User: What chemical problem does this site pose for a nanobody? The target is a tetratricopeptide repeat protein from Pasteurellaceae, possibly just one domain of it.

Target sequence: MLELLFLLLPIAAAYGWYMGHRSAKKDQDDISNKLSRDYVAGVNFLLSNQTDKAVDLFLDMLQKQEVENEIESNSQFEAELTLGNLFRSRGEVDRALRIHQALDRSPHYSFEQKLLAKQQLAKDFMTIGFYDRAENLYIMLVDEPDFAENALQQLLVIYQKRKNGRMQLI

Starting nanobody: EVKLVESGGGLVQPGGSLRLSCAASGSISSFALMGWYRQTPGKQRDLVADIRFYGFANYGDSVKGRFTISRDNTKNTVYLQMNSLKPEDTAVYYCYGVLLFSDDYWGQGTQVTVSS

The two are predicted to dock like this:
Amino acid sequence: MLELLFLLLPIAAAYGWYMGHRSAKKDQDDISNKLSRDYVAGVNFLLSNQTDKAVDLFLDMLQKQEVENEIESNSQFEAELTLGNLFRSRGEVDRALRIHQALDRSPHYSFEQKLLAKQQLAKDFMTIGFYDRAENLYIMLVDEPDFAENALQQLLVIYQKRKNGRMQLI
Amino acid sequence: EVKLVESGGGLVQPGGSLRLSCAASGSISSFALMGWYRQTPGKQRDLVADIRFYGFANYGDSVKGRFTISRDNTKNTVYLQMNSLKPEDTAVYYCYGVLLFSDDYWGQGTQVTVSS
Repeated sequence: MLELLFLLLPIAAAYGWYMGHRSAKKDQDDISNKLSRDYVAGVNFLLSNQTDKAVDLFLDMLQKQEVENEIESNSQFEAELTLGNLFRSRGEVDRALRIHQALDRSPHYSFEQKLLAKQQLAKDFMTIGFYDRAENLYIMLVDEPDFAENALQQLLVIYQKRKNGRMQLI
Repeated sequence: EVKLVESGGGLVQPGGSLRLSCAASGSISSFALMGWYRQTPGKQRDLVADIRFYGFANYGDSVKGRFTISRDNTKNTVYLQMNSLKPEDTAVYYCYGVLLFSDDYWGQGTQVTVSS
């Protein structure tokens, strides 16, 4: 419980800093303000262990923002990435795979955002035992400084599973 | 196996409209996204629009506000409504889909020509 709160402290600090900047821009970025509020509401549901409400809010937020088409792409990416992670944690790995793969394939996101999507996609494959696909992704991630340590740890996990037994095919 | 079949292309005058359809012949329950790319001779394929399984759509900058993508999950079909067409929209339009555990799937393409 306390460890989860400490993992969320950087998010809360970034939100506080963002809200301070938003006050200076309030009159000019109404759609960005709405999207930021919806994202923060989703995180608050997670902190309250209301995962189903968080999923519903992120889905609603993403569906509404398509229509308005004046959206900060970083907030959309974060909401969609988080939605995929929540689906995985609920055992809905098929939905998680679809979301994370779409993020990885989208031409609208930065190289660094695509690396985040690849990391989550690899984690999805690990979860369902598709170790060959997970390995291919982690090999790409090893070459990136911010992702290399986790990728190497996961490659060692995959190697141990192959050494101690057969790969599970699904 | 999955096949993507486009329909609805043709010749239209500037300012006109067309509706493209892309029907999948297999199960699409696993698709991460479906959408449309277009290609003019000598150029790479450009994203026109795509749509996620839960309805979220993205558009290329040159078509925002003029084109609308939609998805009918019961028919495994994606539609592209193209309004206010311009001569620069002339291209071969390809349906594509990203299927889990597979490479991308592409249709054969349908020609759209916008000319007086």

Expert: The site is mostly helical and mixes hydrophobic side chains with charged ones. A binder has to cover the former without burying the latter unpartnered. Every structure and binding outcome here is a computer prediction, not a measurement. Numbering is sequential along each chain, and each step is compared with the template, the best design so far.

User: The binder's Val98, in CDR3, rests against target Gln101 and Arg105. True or false: V98E would favor binding.

Expert: False; it is predicted to disfavor binding strongly, and no reliable pose emerges. Despite the nearby arginine, a carboxylate probably costs too much to strip of water where valine packs.

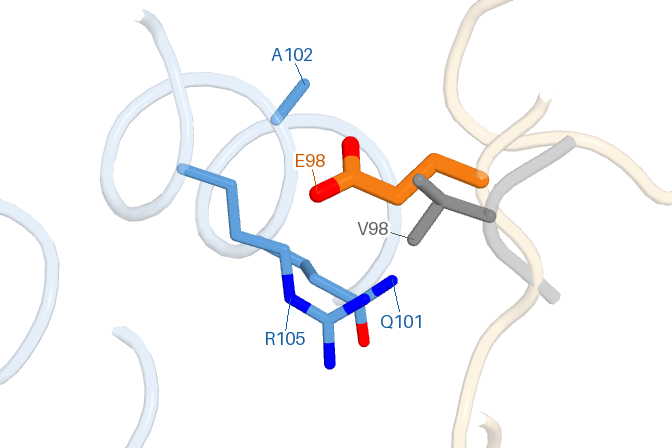
V98E beside target Gln101 and Arg105, with the old side chain gray, the new one orange and target residues blue. In every panel, a dashed line is a polar contact in that particular model; the description keeps to bonds found in a majority of the models.

User: The binder's Asp50, in CDR2, has no lasting contact with the target. Briefly: D50E and binding?

Expert: It improves predicted binding and joins the template. Glu50 touches and hydrogen-bonds to target Ser106, although binder Leu47 loses contact with target His108. The extra methylene likely brings the carboxylate within reach of the serine.

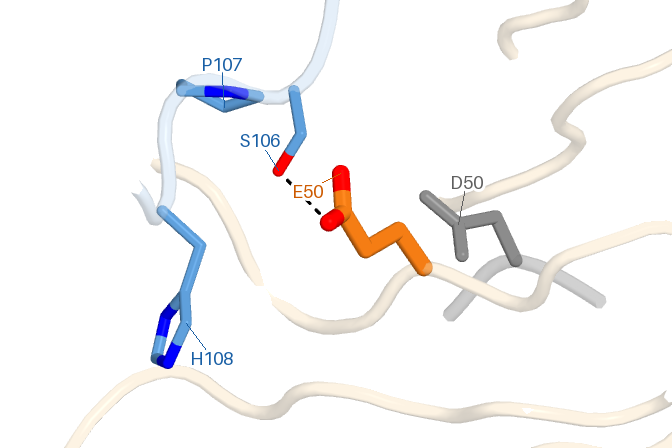
D50E with target Ser106, Pro107 and His108.

User: In CDR2, Arg52 forms a salt bridge with target Glu80, hydrogen-bonds to Tyr109 and touches Ala102. Will the target be bound less tightly after R52L?

Expert: Yes, far less tightly by prediction, with no dependable placement of the binder. Leucine's side chain cannot hydrogen-bond, which may leave Glu80 short of a polar partner.

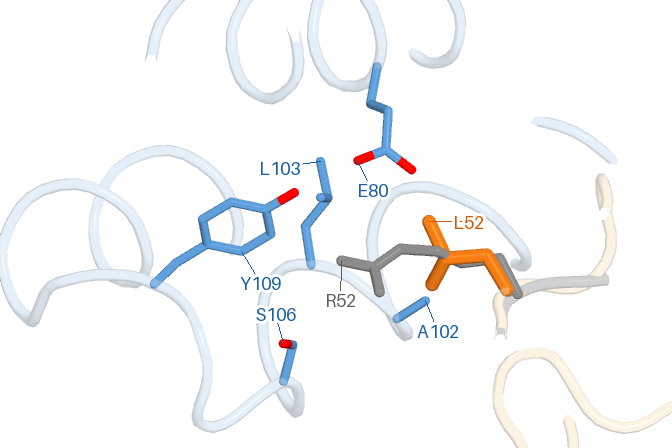
R52L overlaid on the template's pose, near target Glu80, Ala102 and Tyr109.

User: Besides Arg52 at target Glu80, CDR2 has Tyr54 lying against target Leu59 and Ile99. If we introduced R52L/Y54L, should we expect the binder to improve?

Expert: No, expect a steep decline and an unresolved pose. R52L does that alone, so we learn only that Leu54 does not rescue it.

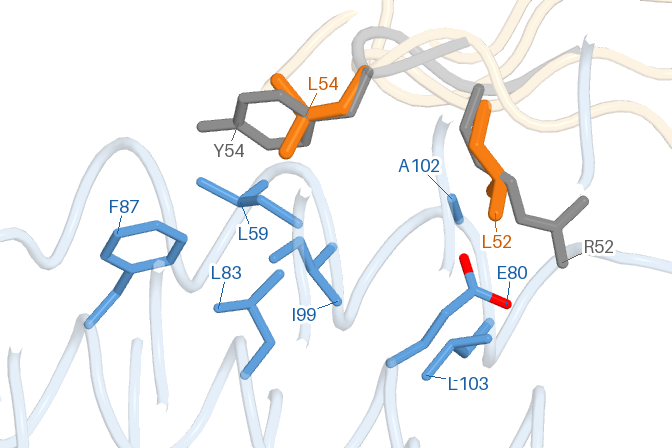
R52L/Y54L overlaid on the template's pose, near target Leu59, Glu80 and Ile99.

User: In CDR3, Phe101 contacts target Phe125, Phe130 and Arg133, with a backbone hydrogen bond to Arg133. Does F101W weaken the interaction?

Expert: No, the modelled interaction is essentially unaffected, and the template stands. Tryptophan keeps Phe125 and Arg133, trades Phe130 for Leu97, and makes its backbone bond to target Gln101 instead. Binder Leu47 also regains target His108. The patch seems to accommodate a larger ring without rewarding it.

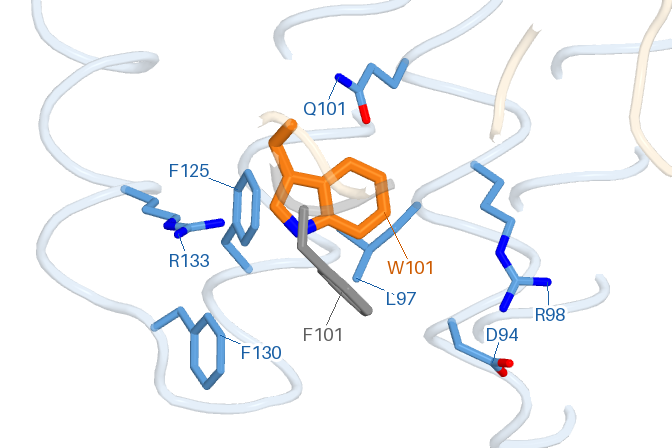
F101W among target Leu97, Gln101, Phe125, Phe130 and Arg133.

User: Phe53, in CDR2, leans on target Arg98. Is F53R likely to make the binder stickier?

Expert: No, likely far less sticky, and the predicted pose is uncertain. An aromatic ring can lie comfortably along an arginine, whereas a second positive charge probably repels it.

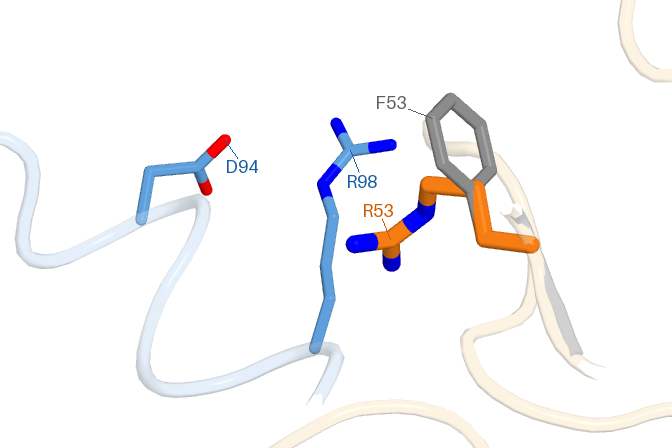
F53R overlaid on the template's pose, near target Asp94 and Arg98.

User: Leu33, in CDR1, sits against target Ala102. True or false: L33H would favor binding.

Expert: False; predicted binding falls sharply, leaving no trustworthy pose. Alanine's methyl group offers no hydrogen bond, so a rigid, polar imidazole is plausibly a poor match.

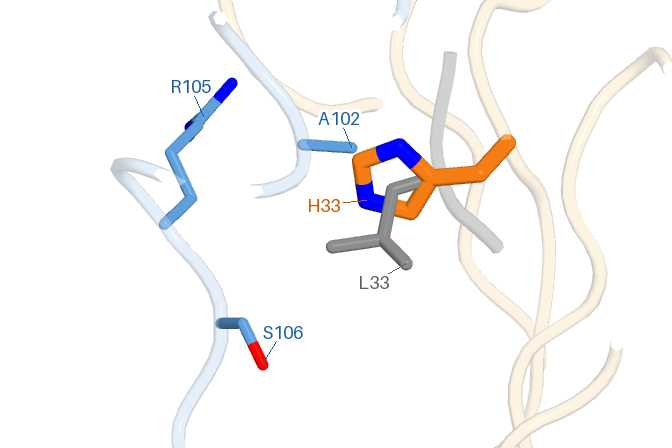
L33H near target Ala102, Arg105 and Ser106.

User: Take Leu33 on target Ala102 again, along with CDR3's Asp104, which forms a salt bridge with target Arg105. Briefly: L33I/D104N and binding?

Expert: The pair badly impairs predicted binding, and the binder finds no clear position. Isoleucine branches closer to the backbone and may fit poorly, while asparagine gives up the charge pairing. Either or both could be responsible.

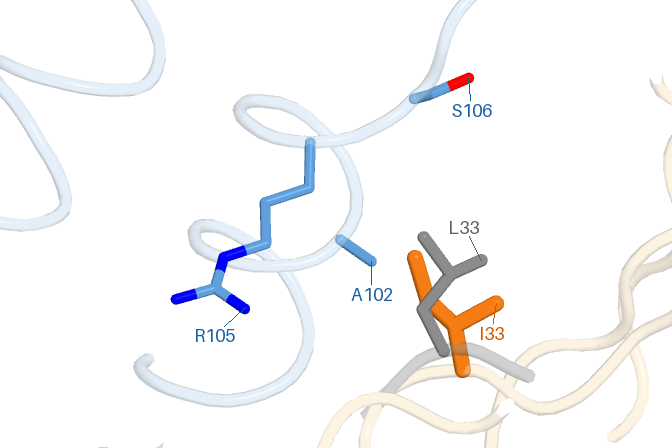
L33I near target Ala102, Arg105 and Ser106.

User: In CDR2, Asn58 touches target His108, and in CDR3, Ser102 only grazes target Arg133. Will the target be bound less tightly after N58Y/S102A?

Expert: No, about equally tightly in the prediction, so neither mutation is kept. Tyr58 still meets His108, and Ala102 only brushes target Gln101, Arg105 and Arg133. Binder Phe101 gains target Ile128, while binder Phe56 loses target Glu80. Neither new side chain appears to add a substantial interaction.

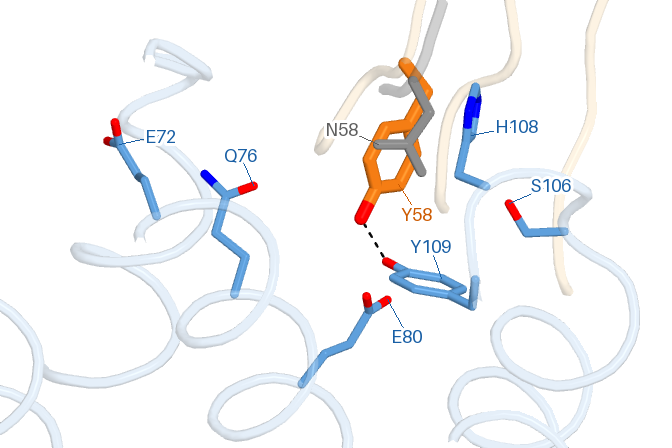
N58Y near target Gln76, His108 and Tyr109.

User: Back at binder Leu33, which covers target Ala102: if we introduced L33E, should we expect improvement?

Expert: No, expect a large decline, with no credible pose. Burying a charge against a methyl group is probably costly. Together with the histidine result, this suggests a nonpolar contact is needed here.

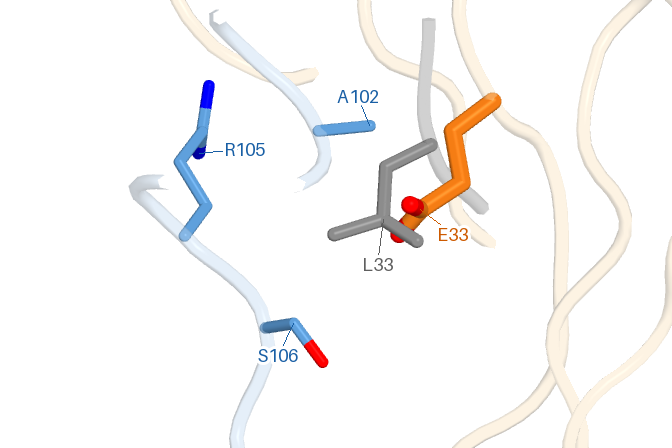
L33E near target Ala102, Arg105 and Ser106.

User: Binder Asp104 pairs with target Arg105. Does D104E weaken the interaction?

Expert: No, the computed interaction is essentially unchanged, and Asp104 stays. Glutamate preserves the salt bridge, and binder Ala32 picks up target Gln101. The flexible arginine can presumably meet an acid of either length.

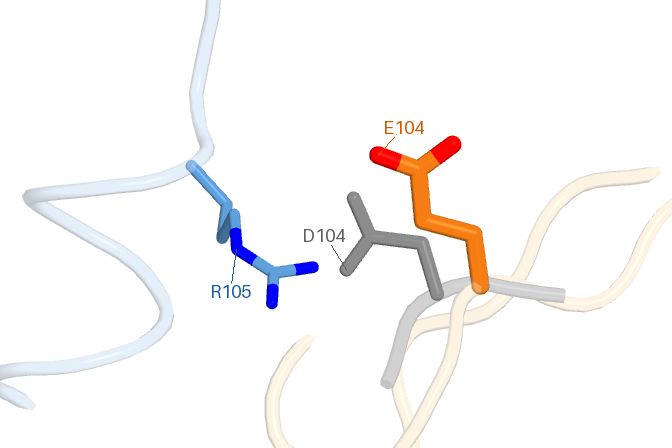
D104E with target Arg105.

User: Binder Asn58 touches target His108, while binder Phe101 lies against target Phe125, Phe130 and Arg133. Is N58Q/F101L likely to make the binder stickier?

Expert: Yes, it is predicted to be stickier, and both mutations enter the template. Gln58 keeps His108 and adds a hydrogen bond to target Tyr109. Leu101 retains phenylalanine's contacts, including the backbone bond to Arg133. Binder Leu47 also regains target His108, and binder Tyr54 reaches target Leu83. The longer amide is a plausible contributor, but neither mutation appears alone, so the credit cannot be divided.

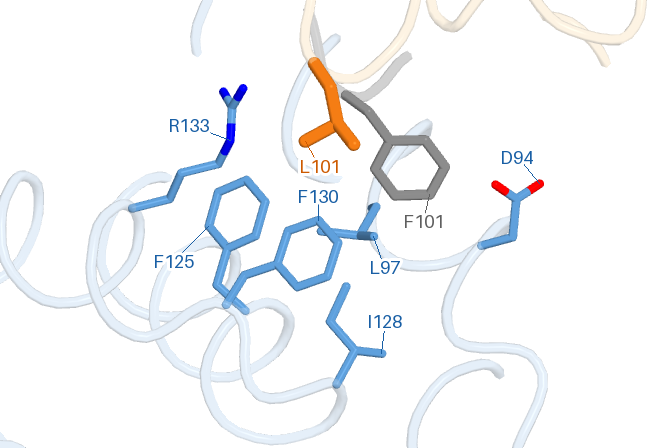
F101L among target Phe125, Phe130 and Arg133.

User: Binder Arg52 still engages target Glu80, Ala102 and Tyr109. True or false: R52N would favor binding.

Expert: True, according to the prediction, and the template takes Asn52. It hydrogen-bonds to Glu80, and the pose shifts. Binder Ser30 replaces Ser29 in bonding to target Arg98, binder Leu33 gains target Ser106, and binder Tyr37 takes over from Leu47 at target Pro107. Binder Phe53 loses target Arg95.

So the salt bridge is dispensable. Given leucine's result, Glu80 probably needs a hydrogen-bond donor here, and a compact one may let the surfaces settle together better.

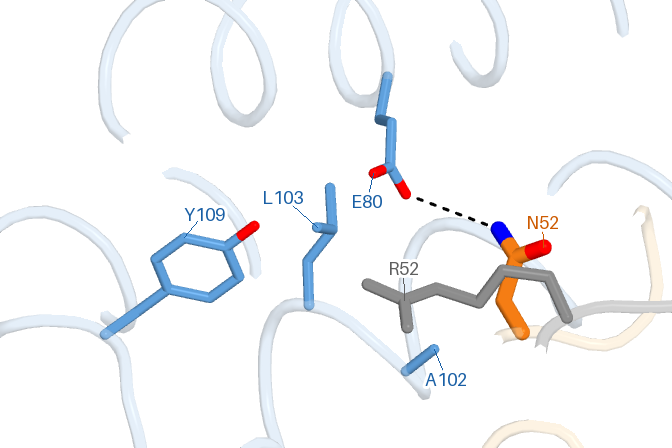
R52N near target Glu80, Ala102 and Tyr109.

User: Ala57, in CDR2, hydrogen-bonds through its backbone to target Gln76. Briefly: A57T and binding?

Expert: No appreciable effect is predicted, so alanine stays. Threonine makes the same bond, which presumably depends little on the side chain because it uses the backbone.

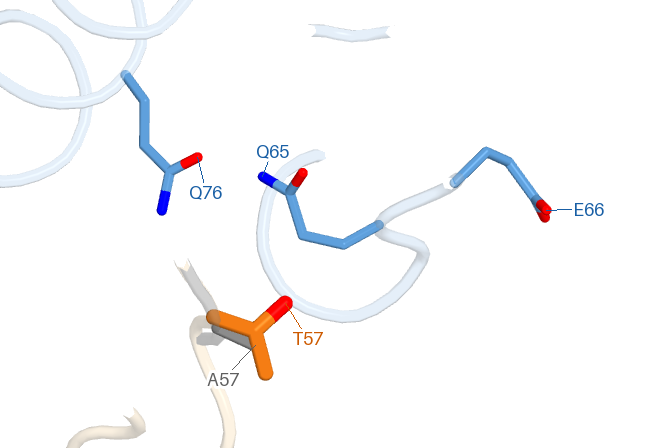
A57T near target Gln65, Glu66 and Gln76.

User: Binder Asn52 bonds to target Glu80. Binder Leu101 now touches target Phe125, with backbone bonds to target Gln101 and Arg133. Will the target be bound less tightly after N52L/L101T?

Expert: Yes, much less tightly by prediction, and no convincing pose remains. Leucine again removes the donor facing Glu80, which could be enough. Threonine may also cover Phe125 poorly, but its share is unknown.

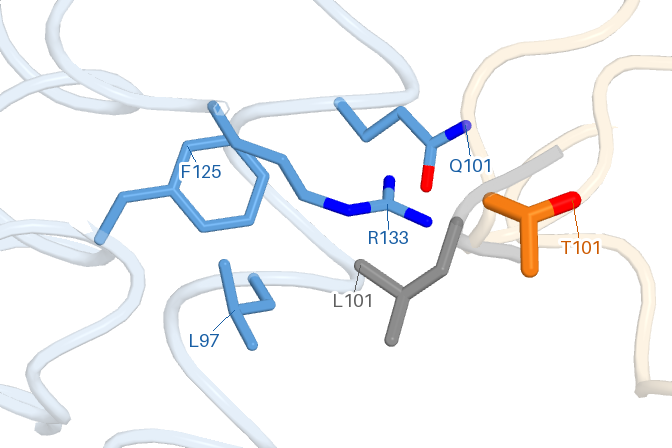
L101T overlaid on the template's pose, near target Gln101, Phe125 and Arg133.

User: Phe56, in CDR2, spreads across target Leu59, Leu62, Gln63, Glu80 and Leu83. If we introduced F56I, should we expect the binder to improve?

Expert: No, expect no meaningful change, and the template keeps phenylalanine. Isoleucine holds only Leu62 and Glu80. The contacts do not explain why that smaller footprint costs so little.

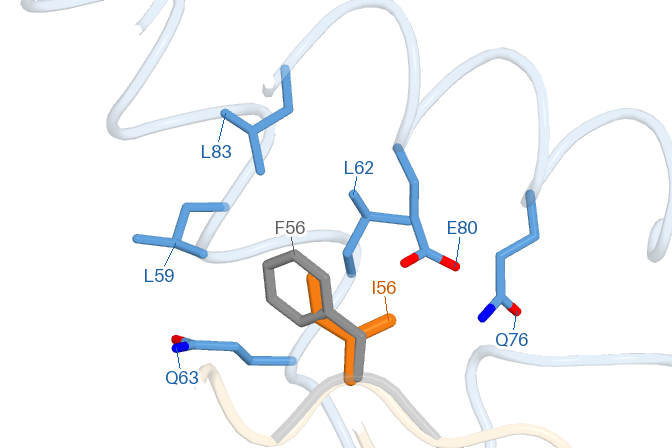
F56I among target Leu59, Leu62, Gln63, Glu80 and Leu83.

User: The binder's Tyr59, in CDR2, makes no persistent contact with the target. Does Y59M weaken the interaction?

Expert: No, the predicted interaction is about the same, and tyrosine stays. Methionine makes no lasting contact either, so the position probably lies outside the working interface.

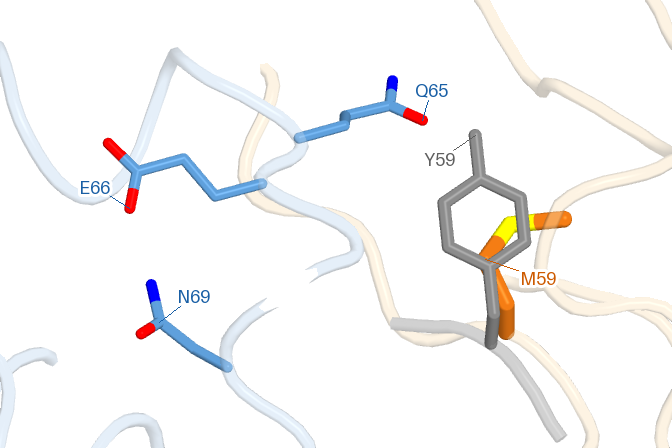
Y59M near target Gln65, Glu66 and Asn69.

User: Which design comes out best overall?

Expert: The one carrying D50E/R52N/N58Q/F101L. It is predicted to bind far better than the starting nanobody, with a confidently modelled interface.

Final sequence: EVKLVESGGGLVQPGGSLRLSCAASGSISSFALMGWYRQTPGKQRDLVAEINFYGFAQYGDSVKGRFTISRDNTKNTVYLQMNSLKPEDTAVYYCYGVLLLSDDYWGQGTQVTVSS

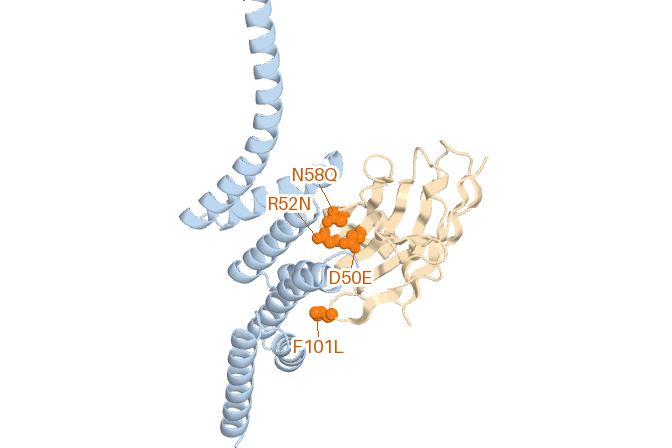
The final complex, with the target pale blue, the binder pale orange and side chains that differ from the start as orange spheres.

User: What does this target want from a binder?

Expert: The predictions favor nonpolar packing on the helix bearing target Arg98, Gln101, Ala102 and Arg105. Binder Phe53 covers the first, Leu33 covers Ala102, and Val98 lies on Gln101 and Arg105.

Around that core, they favor polar groups of the right reach: binder Glu50 for target Ser106, and a compact donor, Asn52, for target Glu80. Binder Gln58 bonds to target Ser73 and Tyr109 in the final model, though its benefit is seen only together with Leu101. An acid of either length at binder position 104 suits target Arg105.

There is more freedom at binder position 101, where leucine, phenylalanine and tryptophan all cover target Phe125, and at 56, where phenylalanine or isoleucine serves. The changes tried at binder positions 57 and 59 matter little.

The predictions argue against leucine at binder position 52, arginine at 53, histidine or glutamate at 33, and glutamate at 98, even with an opposite charge close by.